Interviewer: The target is a bacterial DUF5659 domain-containing protein.

Target sequence: MNMILQEKDYFKSSDICLCSALCCLGYQIEAFDKQNPSKVIFLIKRDEHLDEIIKLYFAHQLKIEVLAFFNSLKEIKGRIYNI

Starting minibinder: SRMRKLVKKTVKKLSKEYKLSEETAFIAFAQLENIVKRKASVDQIARILINIFGVLREEVGEKAQPVFDEIVEVLKKDKPKAIEIAVELMEKLQ

A model of the two together, with the target as the first chain:
Amino acid sequence: MNMILQEKDYFKSSDICLCSALCCLGYQIEAFDKQNPSKVIFLIKRDEHLDEIIKLYFAHQLKIEVLAFFNSLKEIKGRIYNI
Amino acid sequence: SRMRKLVKKTVKKLSKEYKLSEETAFIAFAQLENIVKRKASVDQIARILINIFGVLREEVGEKAQPVFDEIVEVLKKDKPKAIEIAVELMEKLQ
Repeated sequence: MNMILQEKDYFKSSDICLCSALCCLGYQIEAFDKQNPSKVIFLIKRDEHLDEIIKLYFAHQLKIEVLAFFNSLKEIKGRIYNI
Repeated sequence: SRMRKLVKKTVKKLSKEYKLSEETAFIAFAQLENIVKRKASVDQIARILINIFGVLREEVGEKAQPVFDEIVEVLKKDKPKAIEIAVELMEKLQ
């Protein structure tokens, strides 16, 4: 336990595709939980919109500009591997 | 906050005027709030603006430009210098 976080304040996911899309929308990954090195968990602070955006994502209704997404994904992978 | 209300009002007006889908209007509003309420870097703001413009252009074609211009004018009331630089970066990256 290396940080003090309230679970209700954070969305946790290992879905890098979803987290990359959220970063394109201006959300920030606050922490990476690498307790299991083969399954990194991303922590994103909730706001009043996040849960509805996630709902749109799984409904296949979230529109993201493709180059913004690609760059977001590359950036997140770099942060995971400290590159 | 005053900027949140202004952003919400602007997105609602533009959505009606240009017939934006409910999903596009909601996502635009959420993205604009992230610019206003967070300490985003100029680079992050530029990436958000690229995404907003791209989604608008796909949905409403040539009408995306006047919608985008009005959004930028509203954001400049909050962060005029940062938004100006971010727009310049956005145009250079495209």

Designer: The structures are computed, and each effect on binding is a prediction drawn from the modelled interface, with nothing measured.

Interviewer: What happens with E33->I + N51->K in the binder?

Designer: Computed binding goes down sharply. In the starting template, E33 on helix 2 hydrogen-bonds to target H49, and N51 on helix 3 to the backbone of target E65. The variant has no reliable placement on the target, and the effects of its edits cannot be separated.

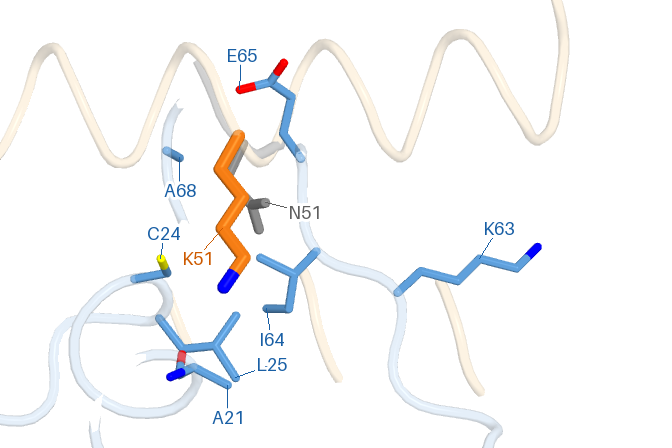
N51->K overlaid on the template's pose near target C24, I64 and E65, with the old side chain gray, the new one orange and target residues blue. The close-ups each come from a single predicted structure, whose polar contacts are dashed; the text goes by what most predictions agree on, which may be fewer bonds.

Interviewer: What about N34->T, on helix 2?

Designer: It is a poorer predicted binder. Binder N34 lies against target G26 and hydrogen-bonds to the backbone of target L25. With threonine, the binding arrangement becomes uncertain. Its shorter, branched side chain may not reach that backbone.

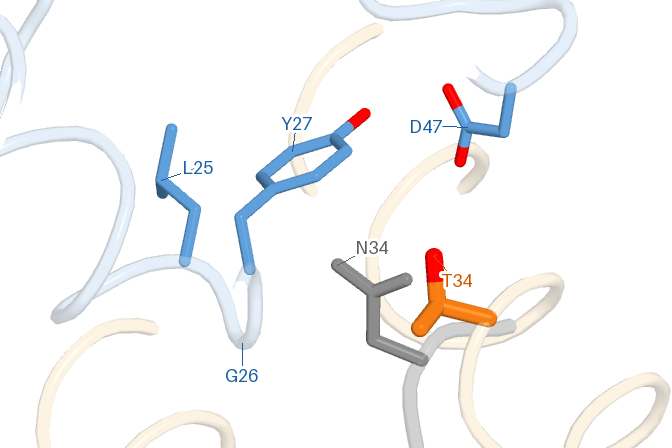
N34->T beside target L25, G26 and Y27.

Interviewer: And N34->H?

Designer: That is predicted to bind far worse, with no dependable fit. Histidine can form hydrogen bonds, but its ring may be too bulky beside target L25 and G26. Together with threonine, it suggests that this spot suits the particular reach and shape of asparagine.

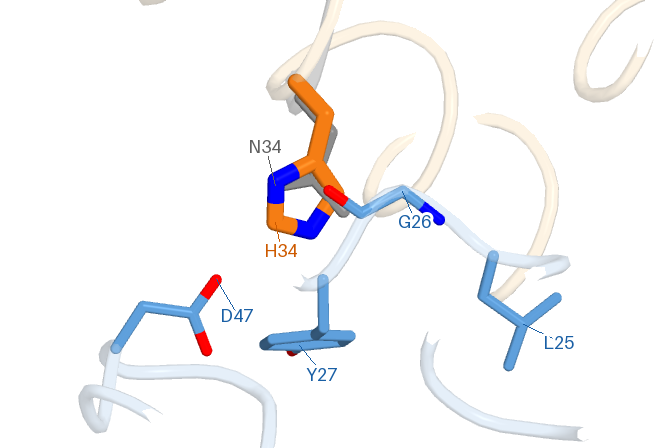
N34->H with target L25, G26 and D47.

Interviewer: How does N51->D fare?

Designer: It is expected to hurt badly, and the binder's position is unresolved. Aspartate has nearly the shape of asparagine but lacks its hydrogen-bond donor, which the backbone of target E65 may need. It also brings a negative charge near that glutamate.

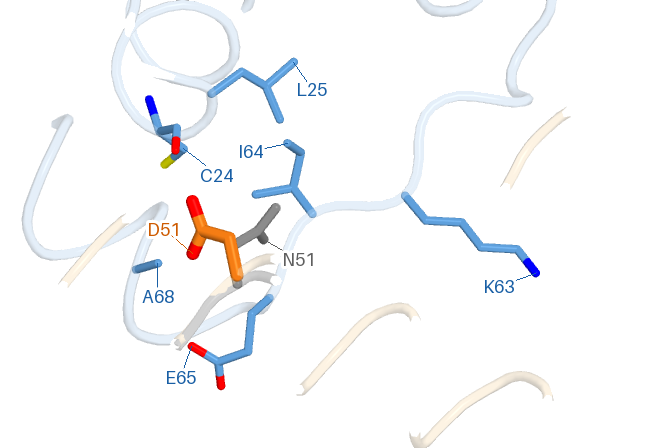
N51->D laid onto the template's pose near target K63, I64 and E65.

Interviewer: What does R38->H do, in the loop after helix 2?

Designer: The variant is predicted to bind more weakly. Binder R38 only grazes target G26, Y27, K45 and D47, and histidine keeps no lasting contact. Binder I27 also loses its packing against target I53. Arginine's length and charge may matter more than its light contacts suggest.

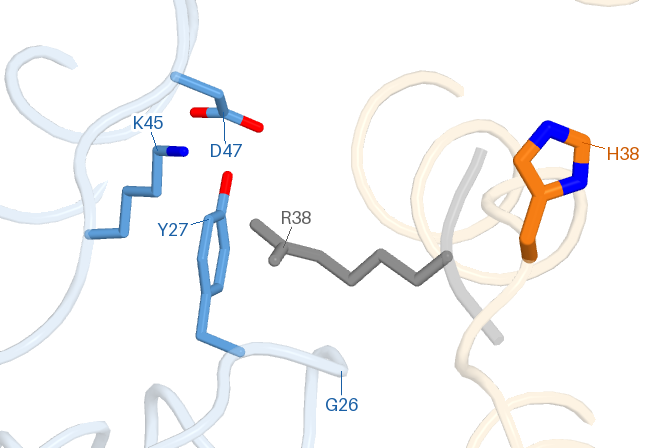
R38->H near target G26, Y27, K45 and D47.

Interviewer: What comes of E33->Y?

Designer: It makes a much poorer predicted binder. The edit removes a negative charge close to target E48, which might seem useful, but that glutamate also hydrogen-bonds to target H49. No convincing complex emerges, so perhaps the bond outweighs the repulsion, or the ring does not fit.

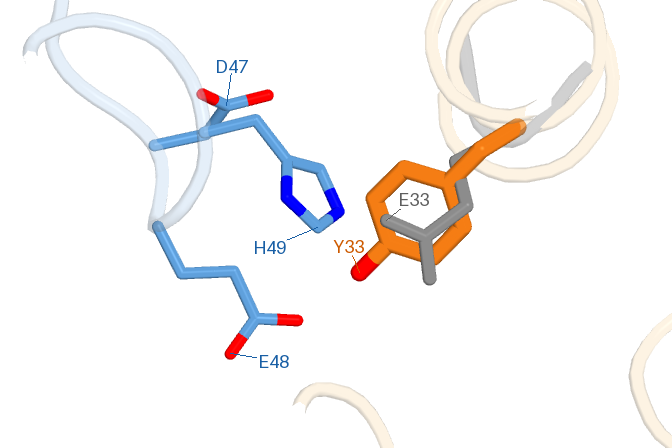
E33->Y alongside target D47, E48 and H49.

Interviewer: And A40->L, in the loop?

Designer: Computed binding goes up greatly, and this variant becomes the template. Alanine has no consistent contact, whereas leucine rests against target Q28. Other packing appears too: binder R38 with target Y27, binder R47 with target A68, and binder I48 with target L25. The longer nonpolar side chain seems to help seat both the loop and helix 3.

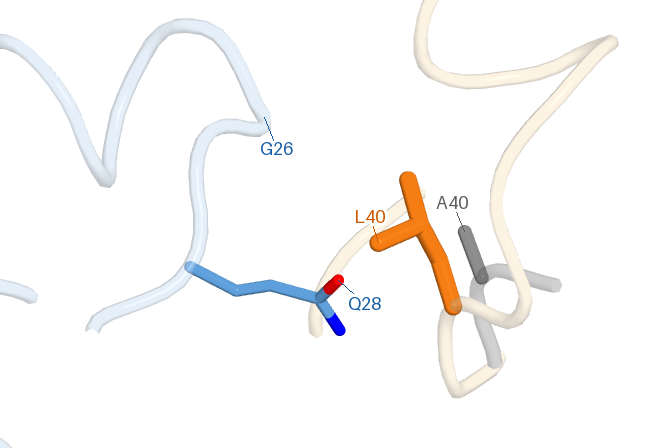
A40->L beside target G26 and Q28.

Interviewer: With L40 in place, what about R38->Y + R47->N?

Designer: The pair is expected to hurt severely. In the template, binder R38 touches target Y27 and forms a salt bridge with target D47. Binder R47, on helix 3, lies across target C24, A68 and S72 and pairs with target E75. Removing both charges may explain why the variant has no settled position, though neither edit can be singled out.

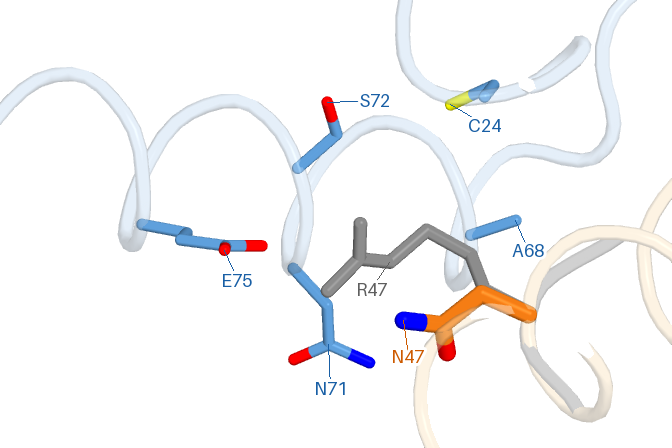
R47->N overlaid on the template's pose near target A68, S72 and E75.

Interviewer: How about N51->L?

Designer: It is predicted to bind far more weakly, with no trustworthy placement. Binder N51 sits against target I64 and E65, and leucine could offer packing but no side-chain hydrogen bond. Since aspartate also does poorly, the neutral amide's bond to the target backbone looks important.

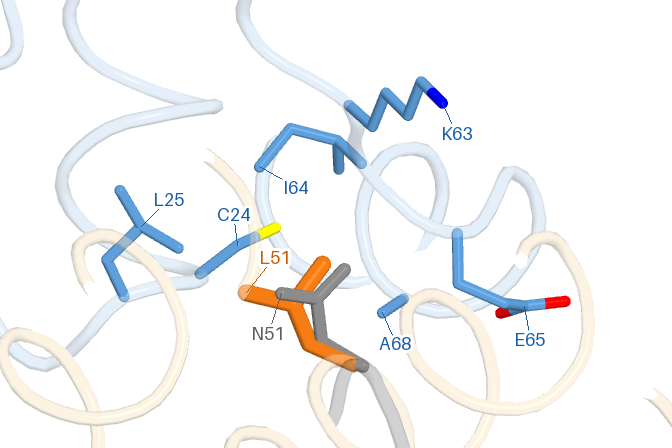
N51->L laid onto the template's pose among target C24, I64 and E65.

Interviewer: What happens with L40->Y?

Designer: Computed binding drops steeply. Leucine's contact with target Q28 gives way to an uncertain complex. More bulk is apparently not enough, and a long, rigid aromatic side chain may be hard to accommodate here.

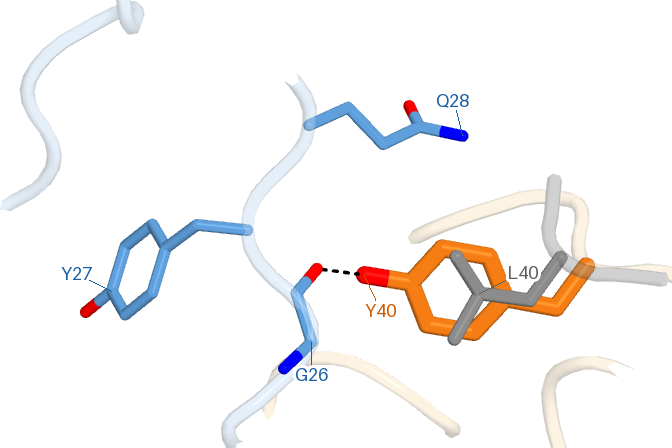
L40->Y near target G26, Y27 and Q28.

Interviewer: And L40->R + R47->K?

Designer: That variant is predicted to bind much worse and cannot be placed reliably. Arginine adds charge where binder L40 meets target Q28. Lysine keeps the charge facing target E75 but lacks arginine's broad, flat tip. Either edit could be responsible.

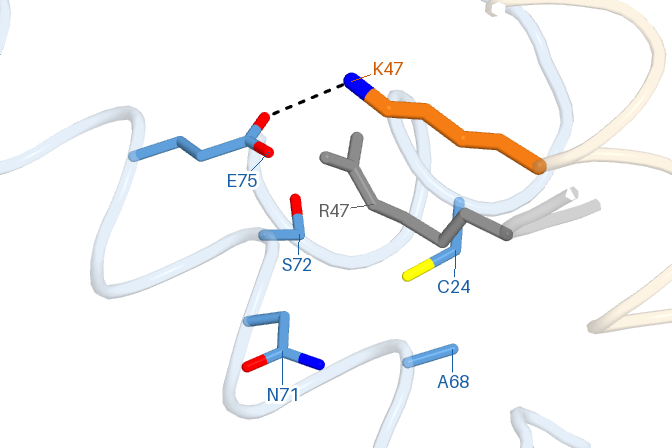
R47->K with target C24, A68, S72 and E75.

Interviewer: What does L40->R do alone?

Designer: By itself it gives a far poorer predicted binder. Arginine still leans on target Q28, and even hydrogen-bonds to it and to the backbone of target G26. Yet binder R38, R47 and I48 lose the packing that comes with leucine. New local bonds apparently do not make up for a looser fit elsewhere.

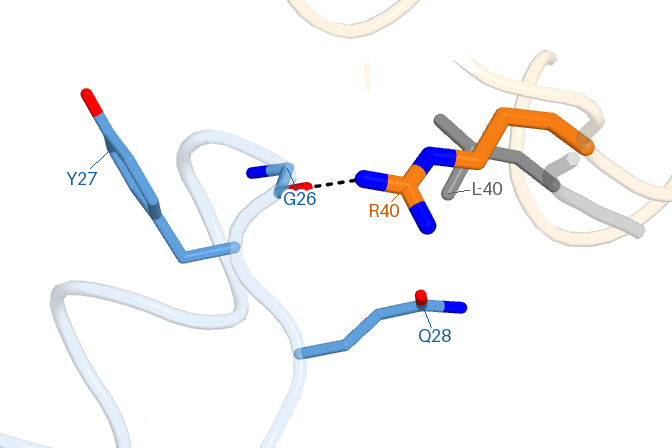
L40->R beside target G26, Y27 and Q28.

Interviewer: How does R47->H compare with the template?

Designer: It is predicted to bind worse. Histidine touches and hydrogen-bonds to target N71, but gives up arginine's contacts with target C24, A68 and S72 and the salt bridge to E75. A shorter, mostly neutral side chain probably cannot span that surface.

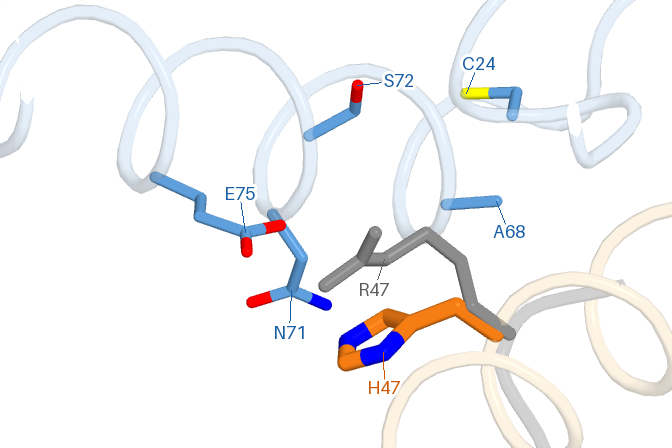
R47->H near target A68, N71, S72 and E75.

Interviewer: What about E23->D + L93->M?

Designer: This is a better predicted binder, and both edits join the template. On helix 2, binder E23 only brushes target L56, while the shorter aspartate settles against it. On helix 5, binder L93 has no regular contact, while methionine just reaches target L67 and N71. Either could contribute, and no variant separates them.

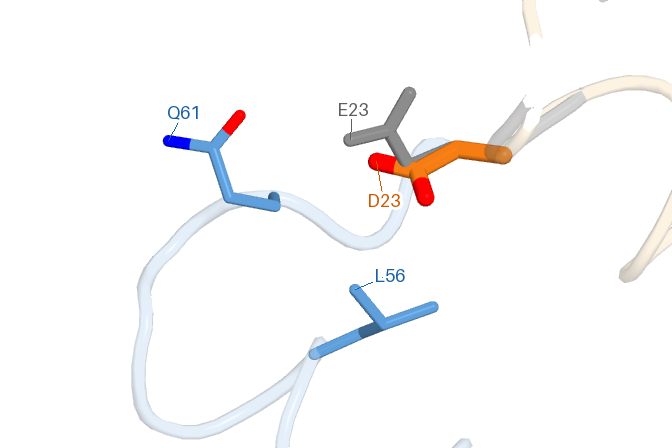
E23->D with target L56 and Q61.

Interviewer: And E91->K, on helix 5?

Designer: Computed binding is essentially unchanged, so the template keeps E91. Neither side chain engages the target, which may be why reversing the charge is tolerated. A backbone hydrogen bond between binder K39 and target Q28 disappears without evident cost.

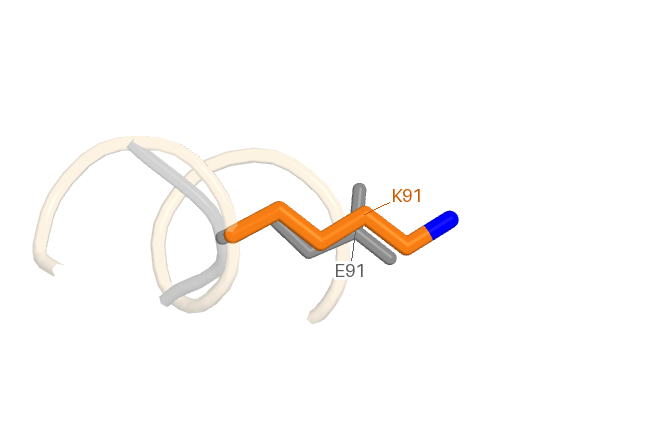
E91->K, with no target residue close enough to draw.

Interviewer: What does Q31->S do, on helix 2?

Designer: The variant is predicted to bind more tightly and becomes the template. Serine, like glutamine, sits against target L25, so the differences lie elsewhere. Binder R47 and N51 gain packing with target C24, and R47 hydrogen-bonds to target N71, while binder I50 and N51 lose packing with target E65. The smaller side chain may let helix 3 shift into a better fit.

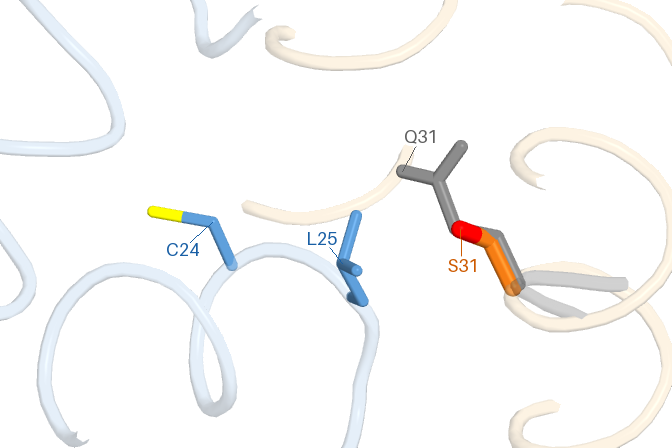
Q31->S beside target C24 and L25.

Interviewer: How does A30->G + R47->E fare?

Designer: It is expected to hurt greatly, leaving no clear binding arrangement. Glycine removes the methyl group that binder A30 rests on target H49, and may loosen helix 2. Glutamate turns the attraction to target E75 into a likely repulsion. Their separate costs are unknown.

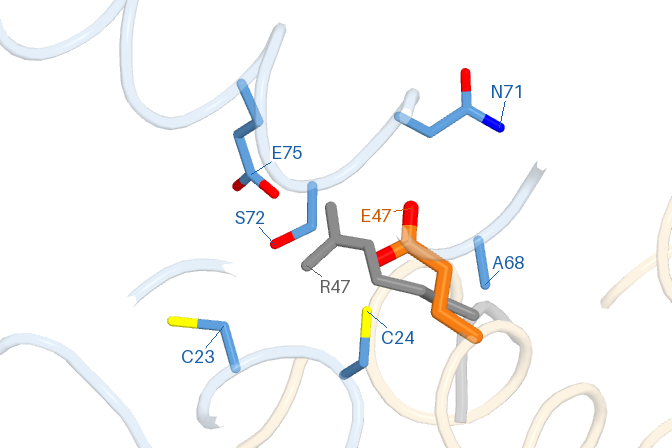
R47->E among target C24, N71, S72 and E75.

Interviewer: And F26->L + L40->R?

Designer: Computed binding goes down a long way. Binder F26, on helix 2, covers target H49, E52, I53 and L56, while leucine reaches only H49 and E52. Binder R40 contacts target G26 and Q28, but binder I27, F29 and R38 lose packing. Gains elsewhere, including a salt bridge from binder R38 to target E30, do not appear to compensate. Because L40->R alone does badly on an earlier template, the share due to F26->L is unclear.

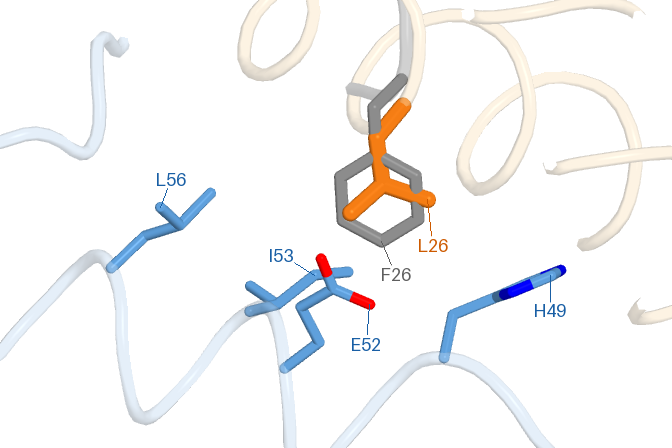
F26->L facing target H49, E52, I53 and L56.

Interviewer: Which design is best overall?

Designer: The one carrying E23->D + Q31->S + A40->L + L93->M. It is a far better predicted binder than the start, with a confidently modelled interface.

Its sequence: SRMRKLVKKTVKKLSKEYKLSEDTAFIAFASLENIVKRKLSVDQIARILINIFGVLREEVGEKAQPVFDEIVEVLKKDKPKAIEIAVELMEKMQ

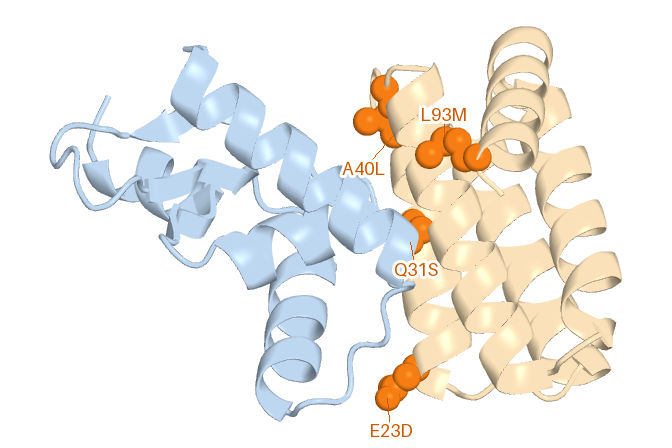
The whole final complex, with the target pale blue, the binder pale orange and side chains that differ from the start as orange spheres.

Interviewer: What does this target want from a binder?

Designer: The predictions favor a close fit around target C24 to Q28. On the binder, that means a medium-sized nonpolar leucine at 40, a small serine at 31, and asparagines at 34 and 51 to bond with the backbone of target L25 and E65. They also favor long, positive arginines at 38 and 47, facing target D47 and E75.

Binder F26, I27, F29 and A30 supply nonpolar cover for the target helix from H49 to L56, though no variant isolates their roles. Binder E33 is worth keeping for its bond to target H49, and binder D23 and M93 are supported only as a pair.

The predictions argue against tyrosine or arginine at binder position 40, tyrosine at 33, shorter neutral replacements for the arginines at 38 and 47, and even similarly sized substitutes for the asparagines at 34 and 51.